Engineer: The target is the methylmalonic aciduria and homocystinuria type D protein from Cyanophyceae.
Target sequence: MQYSIHPPTPFLLRHRDKLLPEWSCSIGSVLVMLQHSGCSLVKRTDTTEARKNQLRQNFLALADKIAACLHGSGHWADVFDPKTGLPIYSKPGILELDDVAVVCACLGYDTVQVEGCSVIVHPTWGTAVYPSVVVASADPERVQRVVNSLMVGGWVENISLRRERSEYHHSFKGCGSLIQ
Starting nanobody, numbered sequentially along its chain: EVQLVESGGGLVQPGGSLRLSCAASGVISNIYNVGWFRQAPGKGREFVATHYTLDGEVRTNYADSVKGRFTISRDNAGNSVYLQMNSLRAEDTAVYYCLFIRHAYDVELGRLRYWGQGTQVTVSS

Structure prediction before any mutation:
């Protein structure tokens, strides 16, 4: 698993009320998580759907621990369900989050169009990647401290040192990510 | 639908005390975080106190503005949370909201975050 921690993108700041209507504070950071799926997730089969479900459960288990630390510190934190694009801790708004767009904005990864959907092209894993997003009111340094305190051994790689591009381009893509 | 119900708010003089209570109207399983937030007129909800479990260890945390004056507690069954407020000040005037959060084991099992409707606390001479 790879992760990176970023300041909020202009899109997240602009649309917070539509994404997270219960929040009374600003988004201070975005946590991006990437899992290697071992196979391309582009094609919807029983096998790829089962893999997505396992990767979603892996994410939710880790995100639950991160959110617990942040909530315990009095910060707001929410986890966007990769299946729905909706927050799981607070009442959903009218906008669904596009995990692919967040990854592109934060990490600058390329995408390819597959059947009208944008798919991330990971520099090492290609299209065998499962993206997921956590947001918090805490700044990136505090979120990094939380992740450090939860240390999961050597299988969680910090990629935050990769710079986002100087020009962010945000759009909602067709069906969002291929992850449901 | 399970609801959180706050009680114990009211009007009190500076230096006085109040005890807020919050109870769930039904059973909410796997609650790991209970807390209190407050909202003064024209402001956002601000953190007051939490009582949470991390890796089997119970912890509490307080906003700096209330440390030493406020105490959060939770009953043995875990369905009720309390806020003892001592040495109350005018700046403590707000609507107080309780918050329950459960573990994210499976989001299809229902809502993970529960807010109460709020109880008014007014500190005035």
């Amino acid at each position: 698993m790879q992760y990176s921690i970023h300041p909020p993108t202009p899109f997240l700041l602009r649309h917070r009320d539509k994404l997270l209507p219960e929040w009374s504070c600003s988004i201070g950071s975005v946590l991006v998580m990437l899992q290697h799926s071992g196979c391309s997730l582009v094609k919807r089969t029983d096998t790829t759907e089962a893999r997505k479900n396992q990767l979603r459960q892996n994410f939710l288990a880790l995100a639950d621990k991160i959110a617990a630390c942040l909530h315990g510190s009095g910060h707001w934190a929410d986890v966007f369900d990769p299946k729905t694009g909706l927050p799981i801790y607070s009442k959903p708004g009218i906008l669904e989050l596009d995990d692919v767009a967040v990854v592109c904005a934060c990490l600058g990864y390329d995408t390819v169009q597959v059947e009208g959907c944008s798919v991330i092209v990971h520099p090492t894993w290609g299209t065998a990647v499962y993206p997921s997003v956590v947001v918090a009111s805490a700044d990136p340094e505090r979120v990094q401290r939380v992740v450090n305190s939860l240390m999961v051994g050597g299988w969680v790689e910090n990629i935050s040192l990769r710079r986002e591009r100087s020009e962010y381009h945000h759009s909602f893509k067709g069906c969002g990510s291929l992850i449901q | 639908e399970v609801q959180l119900v706050e009680s114990g708010g009211g009007l009190v003089q500076p230096g006085g005390s109040l005890r807020l209570s919050c109870a769930a109207s039904g059973v909410i399983s796997n609650i790991y975080n209970v807390g209190w937030f407050r909202q003064a007129p024209g402001k956002g909800r601000e953190f007051v106190a939490t009582h949470y479990t991390l890796d089997g260890e119970v912890r509490t945390n307080y906003a700096d503005s209330v440390k030493g004056r406020f105490t959060i507690s939770r009953d043995n069954a875990g369905n009720s949370v309390y806020l003892q407020m001592n040495s109350l000040r005018a700046e403590d005037t707000a609507v107080y909201y309780c918050l329950f959060i459960r573990h994210a084991y499976d989001v299809e099992l229902g809502r993970l975050r529960y807010w109460g409707q709020g109880t008014q606390v007014t500190v005035s001479s």

Analyst: Every structure and every verdict on binding here comes from computation; none has been tested in the laboratory.

Engineer: Trial 1 is p.Leu112Trp, in CDR3 of the starting design. What does it do?

Analyst: It is predicted to destabilize the complex strongly, so the starting design stays the current lead. Leu112 packs on the target's Ile88 and Tyr89, two loop residues. With Trp112 the binder is no longer placed with confidence, so no new contacts can be read. A likely reason is size: the much bulkier ring may not fit where leucine does.

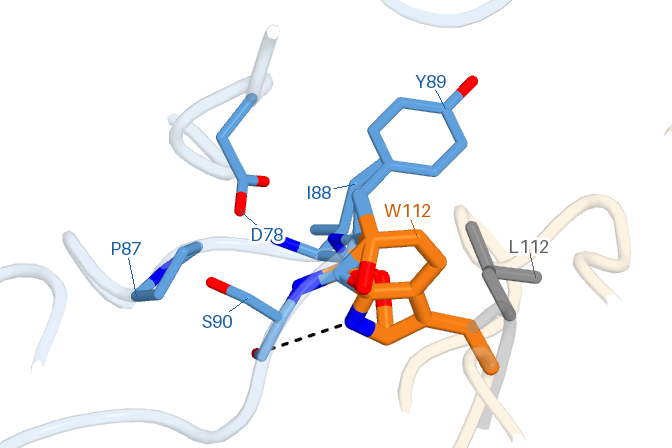
Close-up of p.Leu112Trp, with the old side chain in gray, the new one in orange and target residues, including Ile88 and Tyr89, in blue. The close-ups each come from a single predicted structure, whose polar contacts are dashed; only those that persist from model to model count as bonds in the text.

Engineer: Trial 2 moves to CDR2 with p.Leu54Ile. Does the shape of that side chain matter?

Analyst: Binding is predicted to stay about the same, and the mutation is not carried forward. Leu54 packs on the target's Cys69, on a helix; Ile54 packs on Cys69 and on neighboring Ala68. Both side chains are hydrophobic and similar in size, which probably explains the small effect.

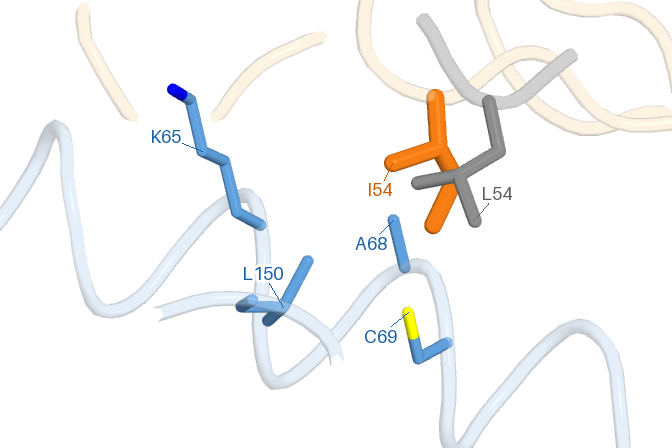
Close-up of p.Leu54Ile beside the target's Lys65, Ala68, Cys69 and Leu150.

Engineer: In trial 3, p.His103Val replaces a polar CDR3 side chain with a hydrophobic one. How does it fare?

Analyst: It is predicted to impair binding severely, and the current lead stands. His103 hydrogen-bonds to the target's Asp64 and packs against it. The Val103 variant has no reliable predicted placement. Valine's side chain cannot hydrogen-bond, so Asp64 may be left without a polar partner here.

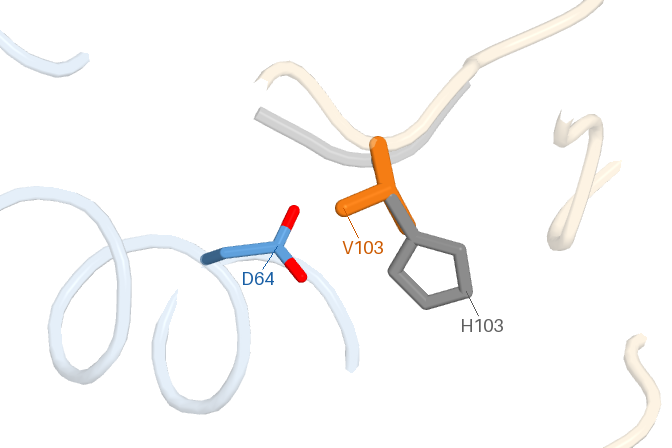
Close-up of p.His103Val near the target's Asp64, with the variant laid onto the earlier design's pose.

Engineer: Trial 4 joins two mutations, p.Tyr52Phe/p.His103Ser, in CDR2 and CDR3. What happens to the pair?

Analyst: Together they are predicted to destabilize the complex, and neither is kept. Tyr52 packs on the target's Gly72, at the end of a helix, while His103 holds Asp64. The model gives no dependable arrangement for the double variant, so its contacts explain nothing, and the trial cannot say which mutation is responsible.

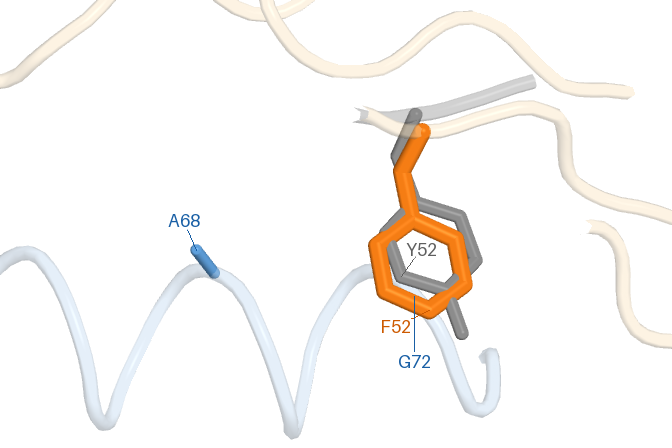
Close-up of p.Tyr52Phe from the double variant, beside the target's Ala68 and Gly72.

Engineer: Trial 5 is p.Arg113Gly, which removes a whole side chain from CDR3. What is the verdict?

Analyst: It is predicted to improve binding, and Gly113 joins the current lead. Arg113 packs on the target's Trp76, Tyr89 and Ser90; Gly113 only grazes Ile88 and Tyr89. Meanwhile, neighboring Leu112 gains a backbone-to-backbone hydrogen bond with the target's Ile88. Perhaps losing the large charged side chain makes room for that pairing.

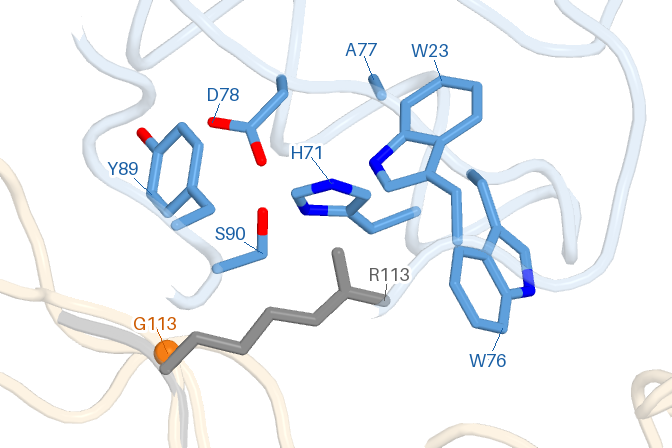
Close-up of p.Arg113Gly among target residues including Trp76, Tyr89 and Ser90.

Engineer: Starting from that lead, trial 6 makes p.Tyr32Arg/p.Leu109Tyr, in CDR1 and CDR3. What do they do together?

Analyst: The pair is predicted to stabilize the complex by a large margin, and both mutations are carried forward. Tyr32 packs on the target's Ala68. Arg32 keeps that contact, packs on Asp64 and Tyr89 as well, forms a salt bridge with Asp64, and hydrogen-bonds to His71 and Tyr89. Opposite charges meeting at Asp64 are a plausible source of the gain. Residue 109 has no steady target contact before or after, but its share remains unknown because the two changes come together.

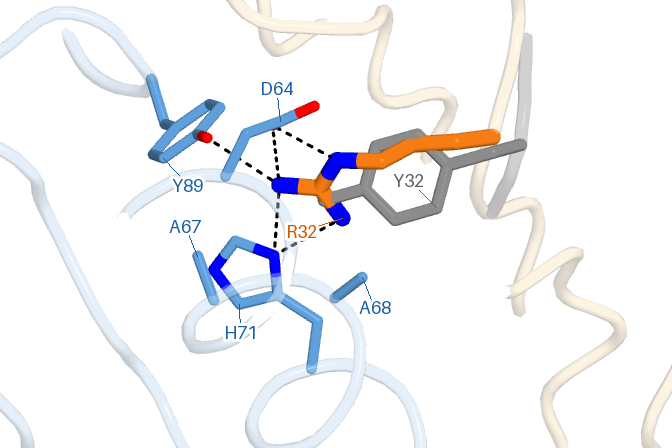
Close-up of p.Tyr32Arg with the target's Asp64, Ala67, Ala68, His71 and Tyr89.

Engineer: Trial 7 returns to CDR2 with p.Leu54Gly. What follows?

Analyst: This one is predicted to impair binding severely, so Leu54 stays. In the current lead it packs on the target's Lys65, Cys69 and Leu150. With Gly54, no trustworthy pose emerges. Glycine has no side chain to fill that space, and the lost hydrophobic contact is a reasonable suspect.

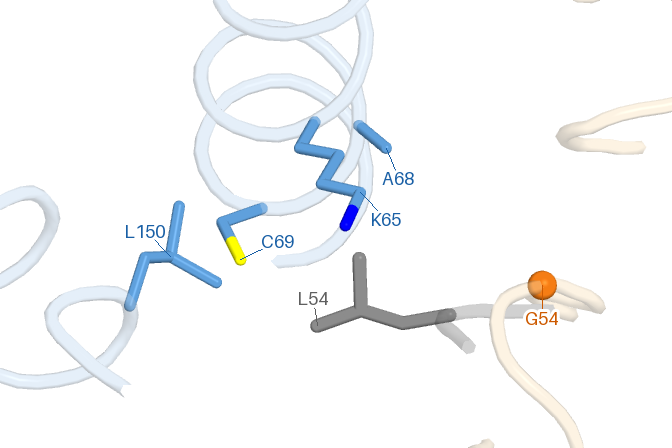
Close-up of p.Leu54Gly near the target's Lys65, Ala68, Cys69 and Leu150, with the variant laid onto the earlier design's pose.

Engineer: For trial 8, p.Val107Ala trims a hydrophobic side chain in CDR3. Is there a difference?

Analyst: Hardly any: binding is predicted to be about unchanged, and the current lead keeps Val107. Valine packs on the target's Ile88, whereas Ala107 makes only fleeting contact with Arg56 and Leu60. In this version of the binder, the valine contact seems to contribute little.

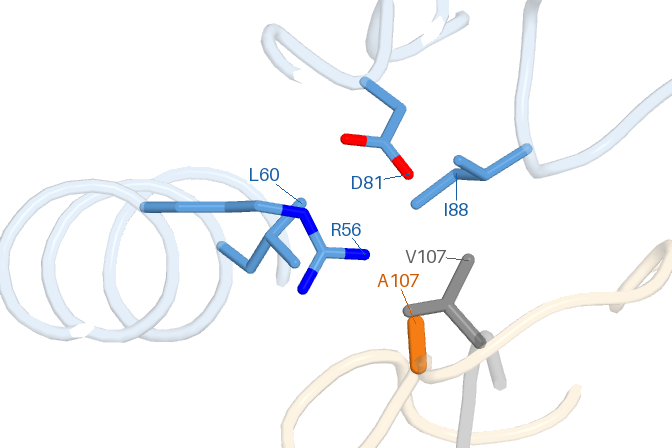
Close-up of p.Val107Ala beside the target's Arg56, Leu60, Asp81 and Ile88.

Engineer: Trial 9 takes p.Tyr52Phe alone, in CDR2 of the current lead. How does it come out?

Analyst: It is predicted to stabilize the complex, and Phe52 enters the current lead. Both rings pack on the target's Gly72. Elsewhere, Arg45 gains a backbone hydrogen bond to the target's Ser24 and Arg111 packs on Tyr89, while Leu54 loses Leu150 and Asp55 loses its salt bridge with Lys65. The less polar ring may simply suit this packing contact better, though the mixed gains and losses do not settle it.

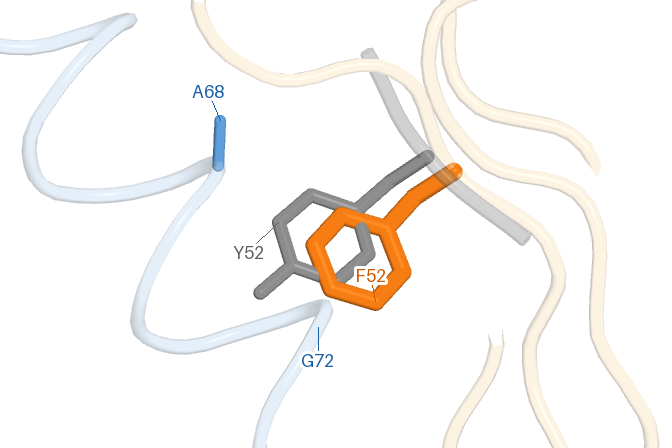
Close-up of p.Tyr52Phe beside the target's Ala68 and Gly72.

Engineer: Trial 10 puts p.Val107Ala into this newer lead. Same answer as in trial 8?

Analyst: No. Here it is predicted to impair binding, and Val107 remains. Valine's packing on the target's Ile88 disappears, Ala107 finds no steady contact, and Arg111 stops packing on Tyr89. The smaller side chain offers less hydrophobic surface, but the contacts do not show why the cost depends on the rest of the binder.

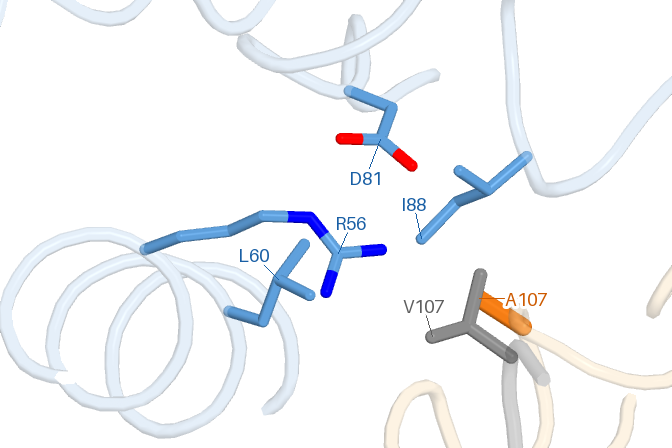
Close-up of p.Val107Ala in the newer lead, with the target's Arg56, Leu60, Asp81 and Ile88.

Engineer: Trial 11 combines two CDR3 mutations, p.His103Ser/p.Leu112Tyr. What is predicted?

Analyst: The combination is predicted to destabilize the complex and is dropped. Ser103 still hydrogen-bonds to the target's Asp64, and Tyr112 keeps leucine's packing on Ile88 and Tyr89 along with the backbone pairing to Ile88. The losses lie nearby: Val107 leaves Ile88, and Arg111 leaves Tyr89 and Ser90 and sits near the like-charged Lys91. That crowding of positive charge may hurt, but the trial does not separate the two mutations.

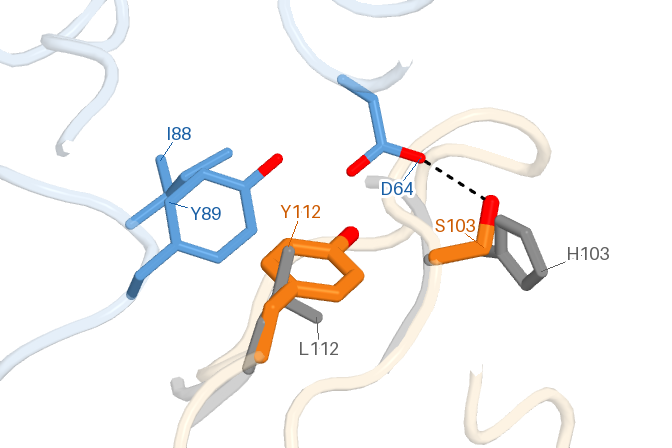
Close-up of p.His103Ser/p.Leu112Tyr with the target's Asp64, Ile88 and Tyr89.

Engineer: Trial 12 pairs p.Asn33Leu in CDR1 with p.Val107Ala in CDR3. What does p.Asn33Leu/p.Val107Ala do?

Analyst: It is predicted to impair binding, so the current lead is unchanged. Asn33 only brushes the target's helix, while Leu33 packs on His71. Ala107 trades Ile88 for packing on Gln57 and a backbone hydrogen bond to Arg56. Against these, Glu108 loses its salt bridge with the target's Arg56, and both Arg32 and Arg111 lose packing on Tyr89. Since p.Val107Ala alone already weakens this lead in the predictions, the effect of p.Asn33Leu stays open.

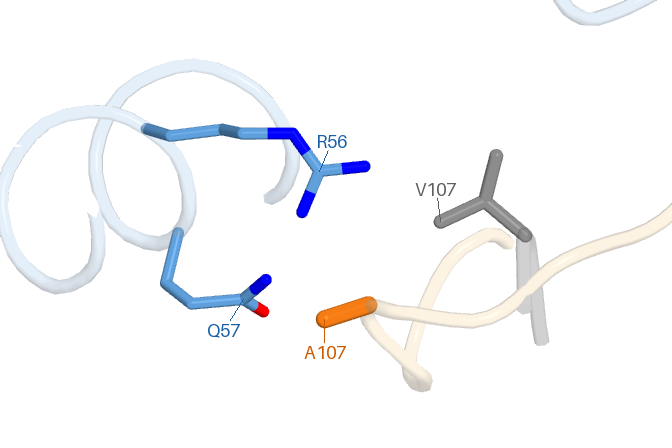
Close-up of p.Val107Ala from the double variant near the target's Arg56 and Gln57, with the old binder laid onto the new pose.

Engineer: Trial 13 is p.Val107Ala/p.Leu112Tyr, both in CDR3. Where does that land?

Analyst: The pair is predicted to destabilize the complex, and neither mutation is kept. Tyr112 preserves leucine's direct contacts with the target's Ile88 and Tyr89, but Ala107 merely skims Gln57. Ala104 gains packing on Tyr89, while the Glu108 salt bridge with Arg56 and Arg111's packing on Tyr89 and Ser90 vanish. Losing an opposite-charge pair could contribute to the decline.

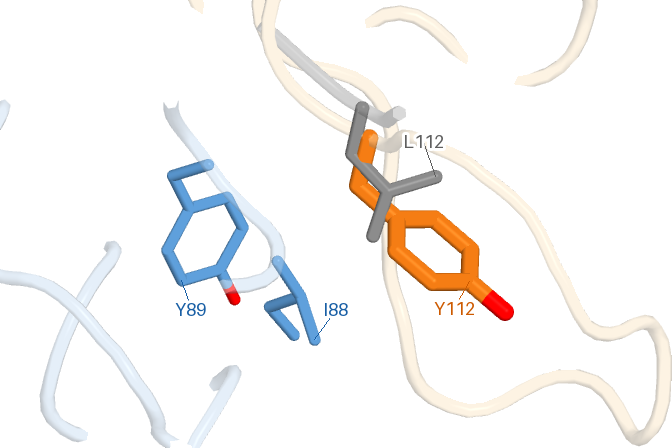
Close-up of p.Leu112Tyr from the double variant, beside the target's Ile88 and Tyr89.

Engineer: In trial 14, p.Arg32Asp/p.His103Ser changes both residues that reach Asp64. How does the complex respond?

Analyst: A large loss: the pair is predicted to destabilize the complex strongly, and the current lead keeps both residues. Arg32 provides the salt bridge to the target's Asp64 and further contacts with Ala68, His71 and Tyr89; His103 adds a hydrogen bond to Asp64. The double variant has no confidently predicted pose. Asp32 would bring negative charge toward negative Asp64, so repulsion is a fair inference.

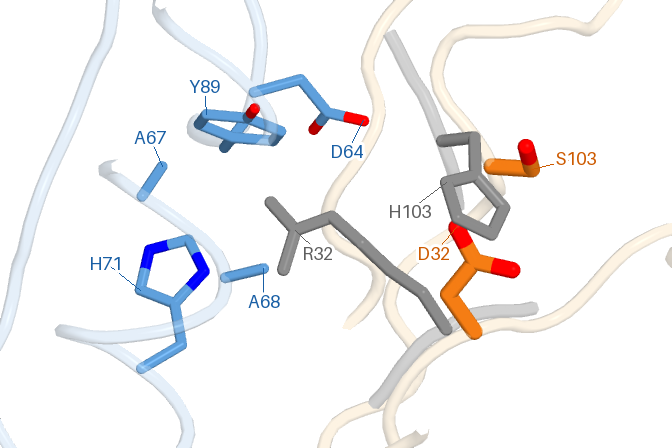
Close-up of p.Arg32Asp/p.His103Ser near the target's Asp64, Ala67, Ala68, His71 and Tyr89, with the variant laid onto the earlier design's pose.

Engineer: Trial 15 changes two arginines, one in CDR1 and one in CDR3: p.Arg32Glu/p.Arg111Tyr. What is the outcome?

Analyst: Binding is predicted to be severely impaired, and both arginines stay. Arg32 makes the contacts just described, and Arg111 packs on the target's Tyr89, Ser90 and Lys91. No settled interface is predicted for the variant. Glu32 would also set like charge against Asp64, but the share due to Tyr111 cannot be told apart.

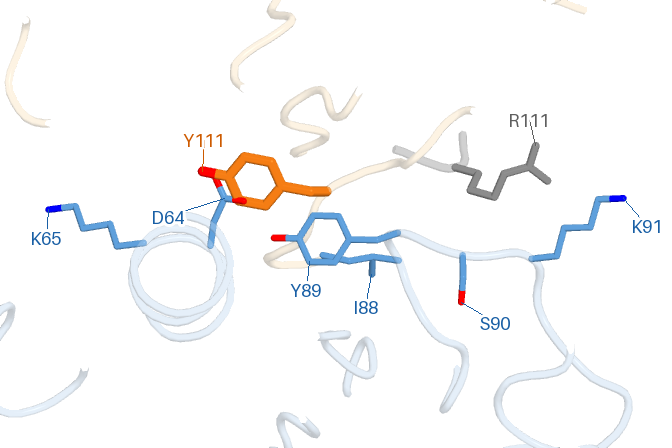
Close-up of p.Arg111Tyr near target residues including Tyr89, Ser90 and Lys91, with the variant laid onto the earlier design's pose.

Engineer: Trial 16 isolates p.Leu112Tyr in CDR3. What does it show?

Analyst: By itself it is predicted to impair binding, so Leu112 is retained. Tyr112 still packs on the target's Ile88 and Tyr89 and keeps the backbone pairing with Ile88. Around it, however, Glu108 loses Arg56, Arg111 loses Tyr89, and Gly113 loses a backbone-to-backbone hydrogen bond with Tyr89. The larger side chain may disturb its neighbors even though its own contacts survive.

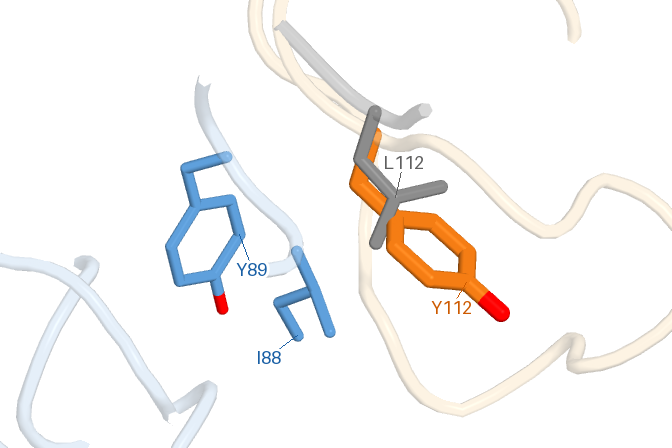
Close-up of p.Leu112Tyr alone, beside the target's Ile88 and Tyr89.

Engineer: Trial 17 isolates p.His103Ser, also in CDR3. And that one?

Analyst: It is predicted to leave binding essentially unchanged, and His103 remains in the current lead. Either side chain hydrogen-bonds to the target's Asp64, which probably accounts for the tolerance. The only noted loss is Arg45's backbone hydrogen bond to Ser24.

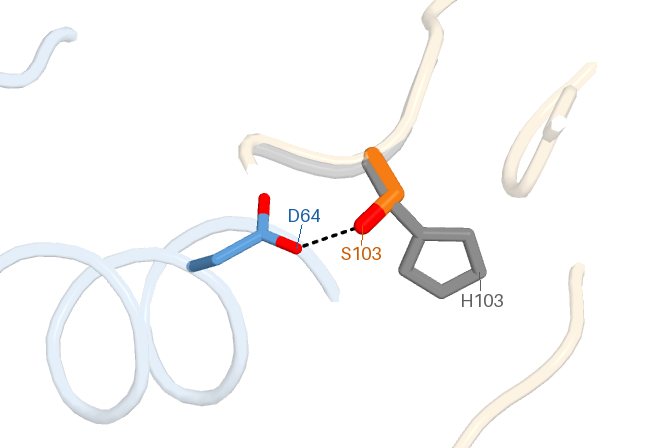
Close-up of p.His103Ser beside the target's Asp64.

Engineer: Trial 18 is p.Arg32Tyr/p.Phe52Trp, in CDR1 and CDR2. What comes of it?

Analyst: It is predicted to destabilize the complex strongly, and neither mutation is adopted. Tyr32 retains packing on the target's Ala68 and a hydrogen bond to His71, but loses the Asp64 salt bridge and the contacts with Tyr89. Trp52 still packs on Gly72, and Thr50 gains a hydrogen bond to that residue's backbone. Loss of the charge pair is the likeliest contributor, though the tryptophan's part is not isolated.

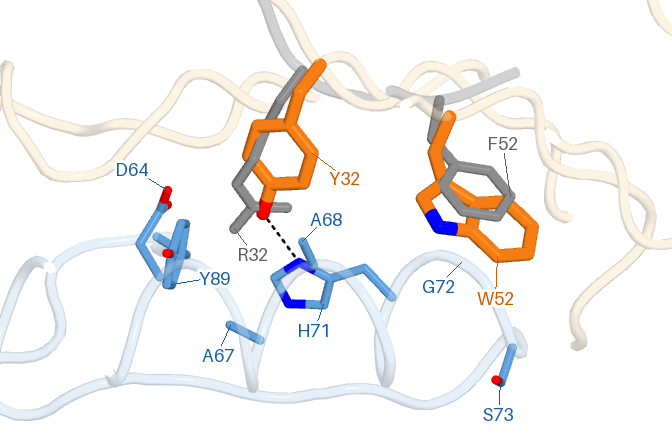
Close-up of p.Arg32Tyr/p.Phe52Trp with target residues including Asp64, Ala68, His71, Gly72 and Tyr89.

Engineer: Which design finishes as the best?

Analyst: The lead from trial 9, carrying p.Tyr32Arg/p.Tyr52Phe/p.Leu109Tyr/p.Arg113Gly, is predicted to bind far better than the starting design.
Final sequence: EVQLVESGGGLVQPGGSLRLSCAASGVISNIRNVGWFRQAPGKGREFVATHFTLDGEVRTNYADSVKGRFTISRDNAGNSVYLQMNSLRAEDTAVYYCLFIRHAYDVEYGRLGYWGQGTQVTVSS

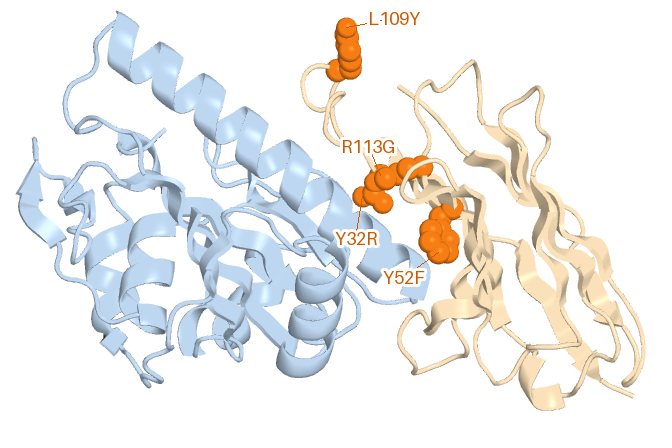
The whole final complex, with the target in pale blue, the binder in pale orange and the side chains that differ from the start as orange spheres.

Engineer: What, then, does this target want from a binder?

Analyst: The predictions favor a positive charge at position 32, facing the target's Asp64. Arginine arrives with a large gain, and aspartate, glutamate and tyrosine all accompany large losses, although each of these changes has a partner mutation. Position 103 favors a side chain that can hydrogen-bond to Asp64: serine alone matches histidine, while valine fares far worse.

Against the helix, position 54 favors a branched hydrophobic side chain, leucine or isoleucine, and glycine is one to avoid. Position 52 favors phenylalanine over tyrosine for packing on Gly72; tryptophan is untested on its own.

Along the loop at Ile88 and Tyr89, position 112 favors leucine. Tyrosine weakens predicted binding and tryptophan does so severely, so larger aromatics are best avoided there. Valine at 107 is the safer choice, since alanine is neutral in one lead and harmful in the next. Position 113 favors glycine over a bulky, charged arginine. Arg111 and Glu108 look worth keeping for their contacts with Tyr89 and Arg56, but neither has been changed alone.